Mutating a minibinder against a PepSY-like domain protein

The target is a beta-lactamase-inhibitor-like, PepSY-like domain-containing protein from Segetibacter.

Target sequence: MKKLFIAALVALTISTSAFAQDVNQIDPKAVQNFEATFVGASKVEWTSKESFTKASFLQDEQKVEVFYNPDGDLIATTKQVKMEELPTFVKRTFTKKYSDYNVTEAFKFNADAETNYFVAAENDKESIVLKVANGSISVYSRTSKI

The starting binder has 68 residues: PRTIEIPFPDAEAAGFPPVRLEAPRPVSLSELFDALIDVEVRLRREGGEDSPERRRRLLLEAARRLLQ

A model of the two together, with the target as the first chain:
């Protein structure tokens, strides 16, 4: 049965996960699409939620997450990135407007054939998330520390 | 408690307030992405108009589940 062959392949990629016992509860169409796209991914952790199925893994020591809708179609990917990988204008804006913040993480977000970036940064007073889209930067969220 | 403010640019242009939540901890970018994808999937499956107001309500619901 083709499902048994796929389940054995998935078990090889998930066996390092704390939730390996629930492999048969992962949407097999999402697993099939994942294995066809992300050959050789290691330390894959699957998360099943009501509205999506997510695979989380490392690629070149950077965190990658892939989201599938209930039909098993890929709808989004996220990849942790370094500041050097952000568009040049983001670094210039950060120097001019956010010089008192330190970047804590940044992610490339791909959905609907668009690439956006999210940058988390903080200072002594607050944490912010900046959204980089369509050549511009906006404050996406703000969390006070005081 | 910390307050998280998430502006929706389209909702702000229409005069709707940003999403505001009291949170016991900062929300990671991974958790934020989970909420954004939940909203997108629910919009497509539940039908109805894709509007800034509806996206805001769905995001608020997703954020509340995340922070419980």
């Amino acid at each position: 049965m083709k499902k048994l062959f796929i389940a054995a392949l998935v078990a090889l990629t998930i066996s390092t996960s704390a939730f390996a016992q629930d492999v048969n509860q992962i949407d097999p169409k999402a697993v099939q699409n994942f294995e066809a796209t992300f050959v050789g991914a290691s330390k894959v952790e699957w998360t099943s939620k009501e509205s999506f199925t997510k695979a989380s893994f490392l690629q070149d020591e950077q965190k990658v997450e892939v989201f599938y809708n209930p039909d098993g179609d890929l709808i989004a990917t996220t990849k942790q990135v370094k500041m050097e990988e952000l568009p040049t204008f983001v670094k210039r804006t950060f120097t001019k407007k956010y010089s008192d913040y330190n970047v804590t993480e940044a992610f490339k977000f791909n959905a609907d054939a668009e690439t956006n970036y999210f940058v988390a940064a903080e200072n002594d007073k607050e944490s912010i998330v900046l959204k980089v889209a369509n050549g511009s930067i906006s404050v996406y969220s703000r969390t006070s520390k005081i | 408690p910390r307050t998280i403010e998430i502006p929706f640019p389209d909702a702000e242009a229409a005069g709707f307030p940003p999403v505001r939540l009291e949170a016991p901890r900062p929300v990671s970018l991974s958790e934020l992405f989970d909420a954004l994808i939940d909203v997108e999937v629910r919009l497509r499956r539940e039908g109805g108009e894709d509007s800034p107001e509806r996206r805001r309500r769905l995001l608020l619901e997703a954020a509340r589940r995340l922070l419980q």

The site is made largely of target strands, whose aromatic side chains, including F67, F107, F109 and F118, face a binder helix. Nearby, the binder's first strand runs alongside the target's C-terminal strand. All structures and binding changes here are computational predictions, not measurements. Each mutant is made from the incumbent, the best design so far, and compared with it.

What happens with R2→E/D34→L? The binder's strand residue R2 rests against target T143. In the helix, D34 touches target F52 and forms a salt bridge with K54, though it also lies near the like-charged E65.

Result: The mutant ranks far lower, and no reliable bound arrangement is predicted. This pair alone cannot tell us which mutation is responsible.

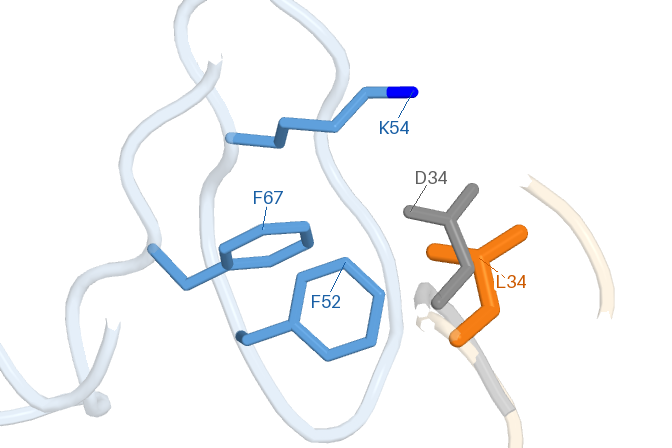
D34→L near target F52, K54 and F67, with the old side chain gray, the new one orange and target residues blue. Each close-up shows one of several predicted models, with close polar atoms joined by dashes; the discussion ignores those that don't recur across predictions.

What about D34→L by itself, with the aspartate beside target F52 and K54 replaced but R2 retained?

Result: The modelled interaction again gets much weaker, with no trustworthy placement. D34→L is therefore sufficient for the loss. Leucine cannot pair with target K54, and that salt bridge probably matters more than any repulsion from E65.

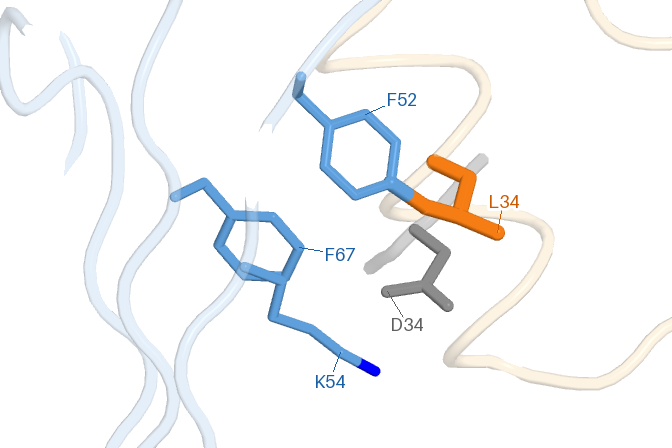
D34→L with target F52, K54 and F67.

How does I4→T/D38→T fare? The binder's I4 leans on target T143, while D38, in the helix, hydrogen-bonds to target S51.

Result: The ranking hardly moves, and the incumbent stays. T4 keeps touching target T143 and adds a hydrogen bond, whereas T38 merely rests against S51. The changes may offset each other, or both may matter little.

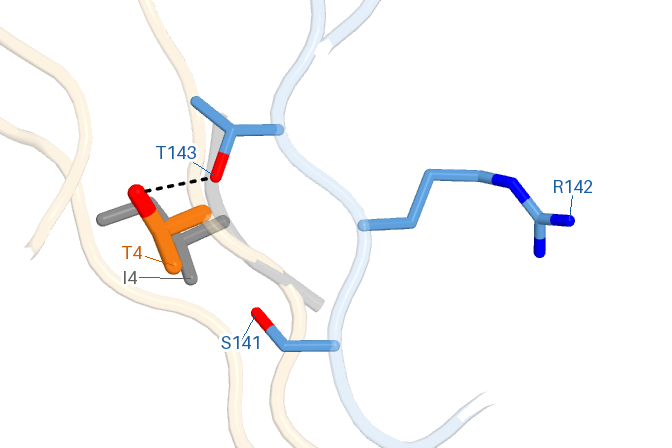
I4→T beside target S141, R142 and T143.

What does I37→V do? This helix isoleucine nestles among target F52, F67, I75, A76 and F109.

Result: Predicted affinity is about the same. Valine, one carbon shorter, loses target A76 but reaches the others, apparently preserving enough hydrophobic packing.

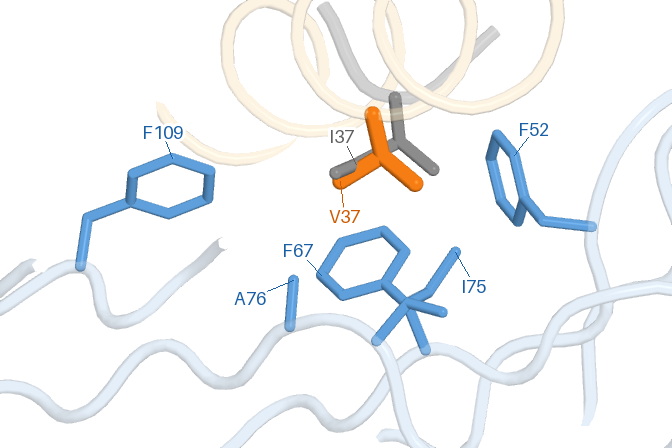
I37→V among target F52, F67, I75, A76 and F109.

And R45→K, farther along the helix, where the arginine lies against target P70?

Result: The mutant ranks level with the incumbent. Lysine keeps the charge but only grazes target P70, suggesting that this contact contributes little.

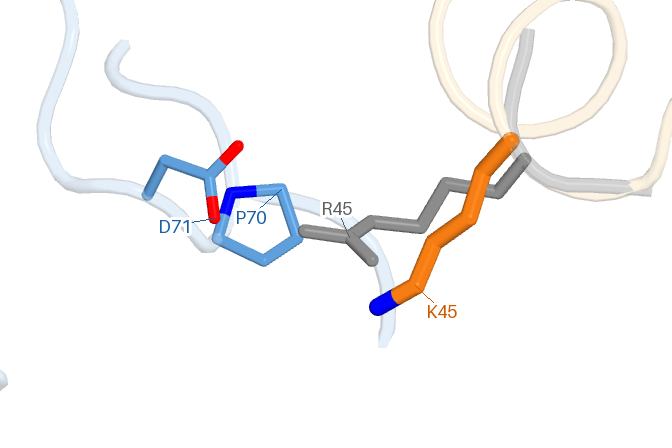
R45→K near target P70 and D71.

What follows from S30→E? Near the start of the helix, the binder's serine hydrogen-bonds to target E65.

Result: The modelled interaction is essentially unchanged. Glutamate gives up that bond and sits against target F107, close to the negatively charged E105. The new packing may compensate for the less suitable polar chemistry.

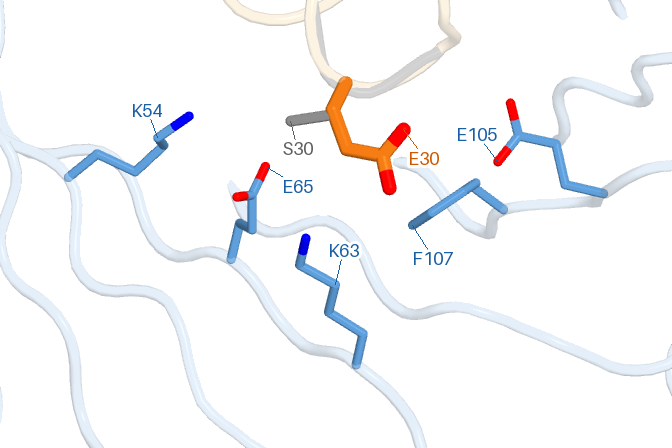
S30→E with target K54, K63, E65, E105 and F107.

How about L29→I? The binder's leucine contacts target E105, F107, F118, A120 and V129, and its backbone hydrogen-bonds to E105.

Result: The two designs perform alike in silico. Isoleucine retains only target F107 and V129, so a hydrophobic side chain reaching those may be enough. The incumbent is still the starting design.

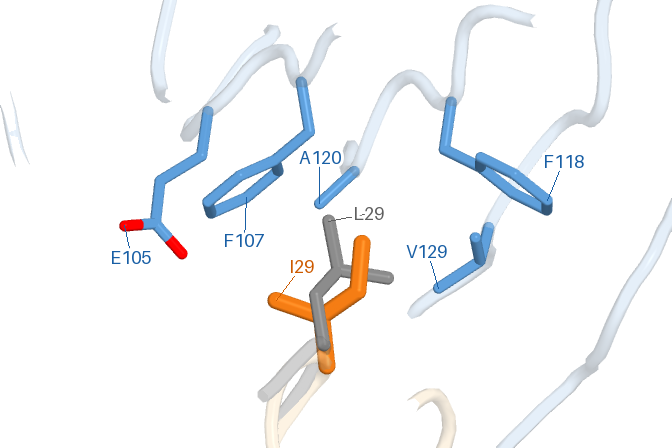
L29→I with target E105, F107, F118, A120 and V129.

What would you expect of F33→H? This helix phenylalanine sits against target T78, F107, F109 and F118.

Result: The mutation is expected to reduce affinity. Histidine touches the same residues, but its ring is smaller and more polar. Burying its nitrogens among the target's phenylalanines probably costs interactions with water that those rings cannot replace.

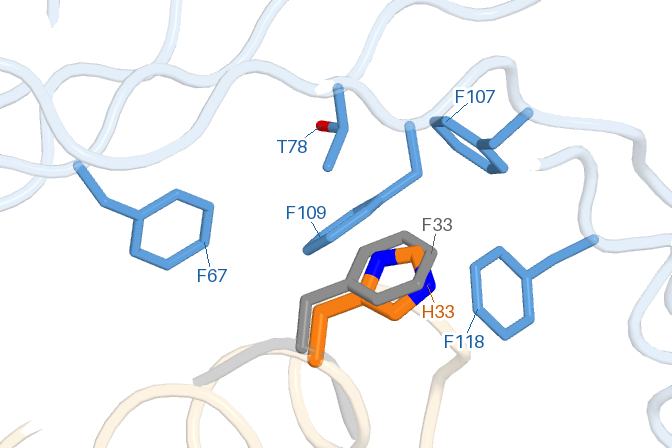
F33→H among target F67, T78, F107, F109 and F118.

Where does V41→N/R45→K land? The binder's V41 touches the target's loop residues S51 and P70, and R45 also touches P70.

Result: It underperforms in silico. N41 hydrogen-bonds to the backbone of target S51 but loses the valine's packing, and K45 has no lasting contact. Since R45→K alone was neutral, V41→N is the likelier cause, though it is not tested separately. Nonpolar contact seems to suit these loops better than the new hydrogen bond.

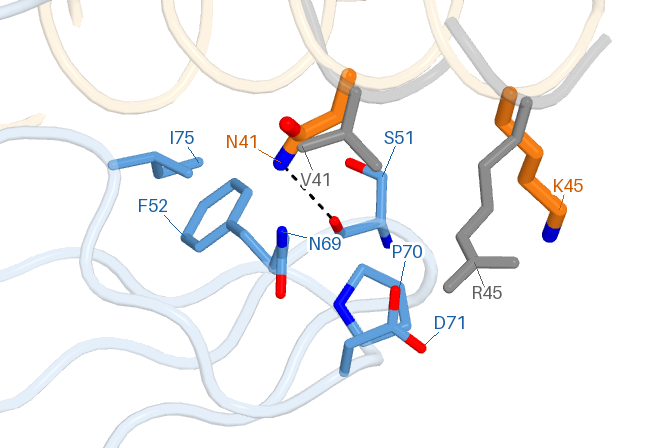
V41→N/R45→K near target S51, F52, N69, P70, D71 and I75.

What comes of L32→I, where the helix leucine meets target Y140?

Result: The rank is much the same. Isoleucine also lies against target Y140, which seems to accept either hydrophobic shape.

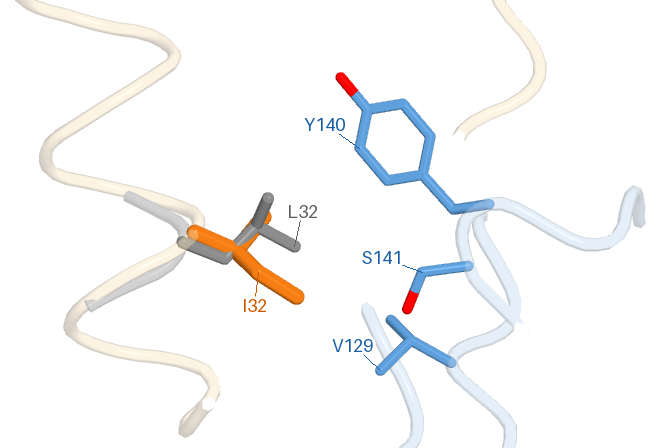
L32→I beside target V129, Y140 and S141.

What of T3→N/I37→H? The binder's strand residue T3 only brushes target R142, T143 and S144, while I37 occupies the patch around target F52, F67 and F109.

Result: The mutant ranks far lower, with no dependable model of the complex. A polar ring in a hydrophobic patch that accepts isoleucine and valine is a plausible cause, but neither mutation is isolated.

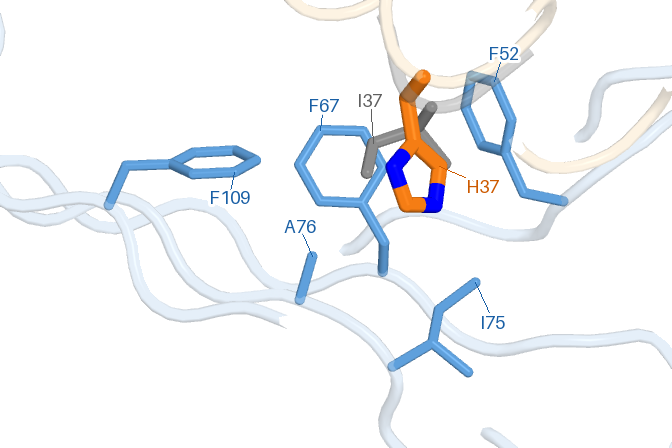
I37→H among target F52, F67, I75, A76 and F109.

How does R2→V/T3→V compare? In the binder's first strand, R2 contacts target T143, and T3 skims target R142 through S144.

Result: The modelled interaction gets stronger, and this mutant becomes the incumbent. V2 rests on target T143 and S144, while V3 forms a backbone hydrogen bond with S144 and touches I146. The binder's P1 and E22 now reach target I146 too, P1 with a backbone hydrogen bond. Valine favors strand conformations, so the pair probably helps extend the pairing between the chains, although the credit cannot be divided.

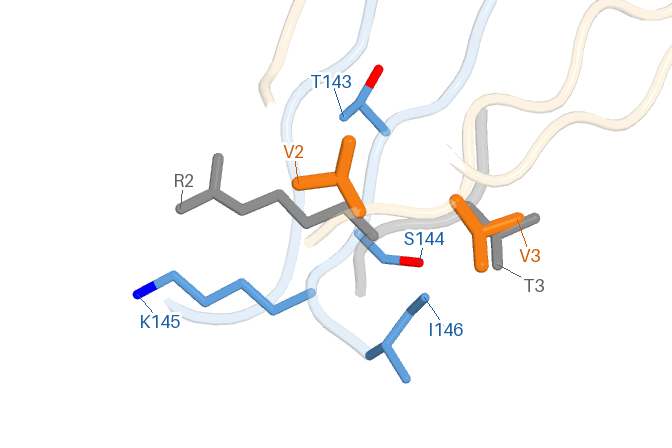
R2→V/T3→V alongside target T143, S144, K145 and I146.

Does F8→L make a difference? This phenylalanine lies in a binder loop and has no persistent contact with the target.

Result: The mutant outperforms the incumbent in silico and replaces it, keeping both valines. Leucine has no persistent target contact either, so the contacts do not explain the gain. An effect on the binder's own fold is possible.

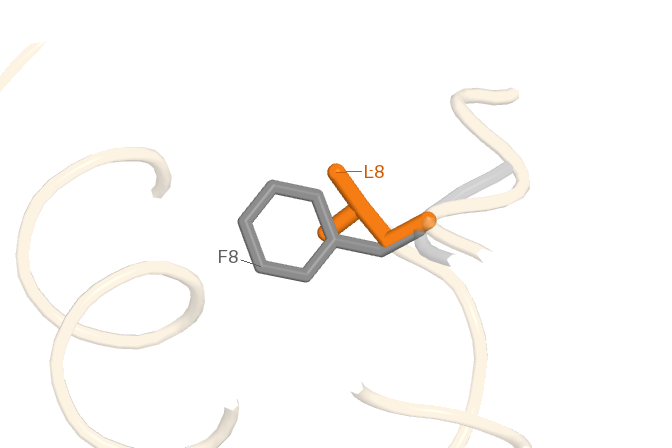
F8→L, with no target residue close enough to be drawn.

What happens with D38→E, at the helix aspartate that hydrogen-bonds to target S51?

Result: Predicted affinity barely shifts, and the incumbent stays. Glutamate touches target S51 without the hydrogen bond, and the binder's D34 gains a salt bridge to target K49. As with the earlier threonine, the bond to S51 appears dispensable.

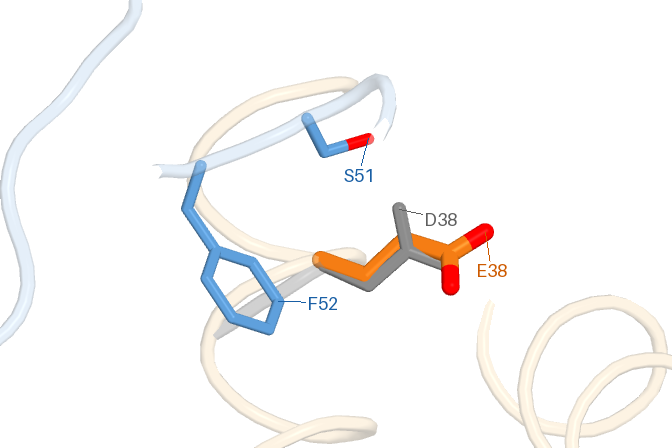
D38→E beside target S51 and F52.

What about P1→I/E5→K? The binder's terminal P1 touches target I146 and hydrogen-bonds to it, backbone to backbone. Strand residue E5 makes the same kind of bond with target R142.

Result: The mutant ranks about equally and is not carried forward. I1 and K5 preserve all these contacts. Backbone bonds do not directly involve the side chain, which may be why even a charge reversal is tolerated.

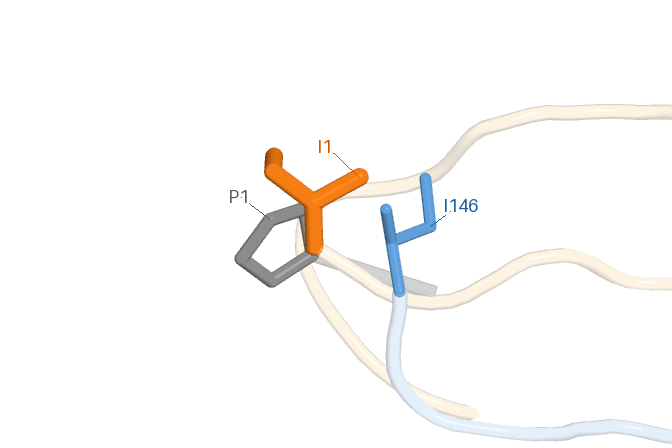
P1→I next to target I146.

How does P7→F fare? In the incumbent, this strand proline makes only glancing contact with target V139, Y140 and S141.

Result: The mutation is expected to enhance affinity, and it is kept. F7 lies against target V139, Y140, S141 and R142 and forms a backbone hydrogen bond with Y140. Phenylalanine offers both a broad ring and the backbone NH that proline lacks, so it probably improves packing and strand pairing together.

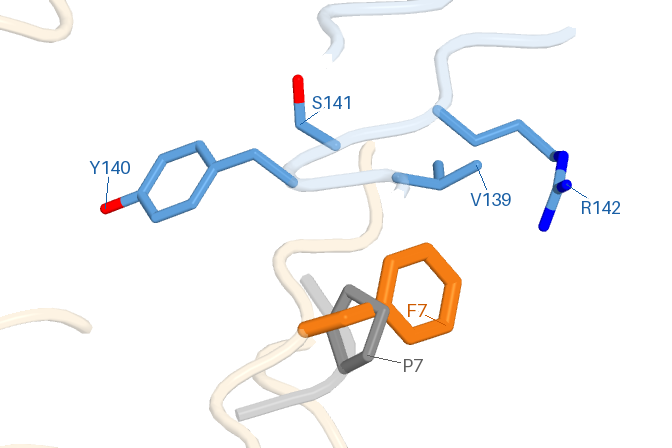
P7→F against target V139, Y140, S141 and R142.

The best design overall carries R2→V/T3→V/P7→F/F8→L. It ranks far higher than the start, and its interface is predicted with confidence.

Final sequence: PVVIEIFLPDAEAAGFPPVRLEAPRPVSLSELFDALIDVEVRLRREGGEDSPERRRRLLLEAARRLLQ

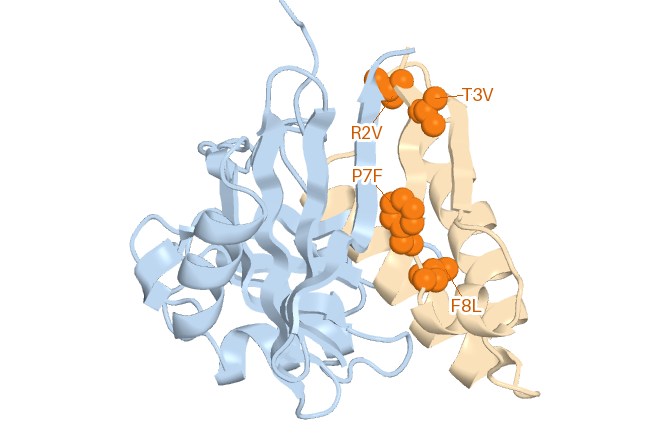
The final complex, with the target pale blue, the binder pale orange and the side chains that differ from the start as orange spheres.

What, then, does this target want? The predictions favor a binder strand that pairs along target Y140 to I146, with valines at binder positions 2 and 3 and phenylalanine rather than proline at 7. They also prefer leucine to phenylalanine at 8, for reasons the interface does not reveal.

In the binder's helix, they favor phenylalanine at 33, isoleucine or valine at 37, a small nonpolar side chain at 41, and aspartate at 34 to pair with target K54. Leucine and isoleucine serve equally at 29 and 32, while binder positions 1, 4, 5, 30, 38 and 45 tolerate the substitutions tried. The changes to avoid, according to the predictions, are replacing D34 with leucine and introducing polar side chains at 33 and probably at 37 and 41.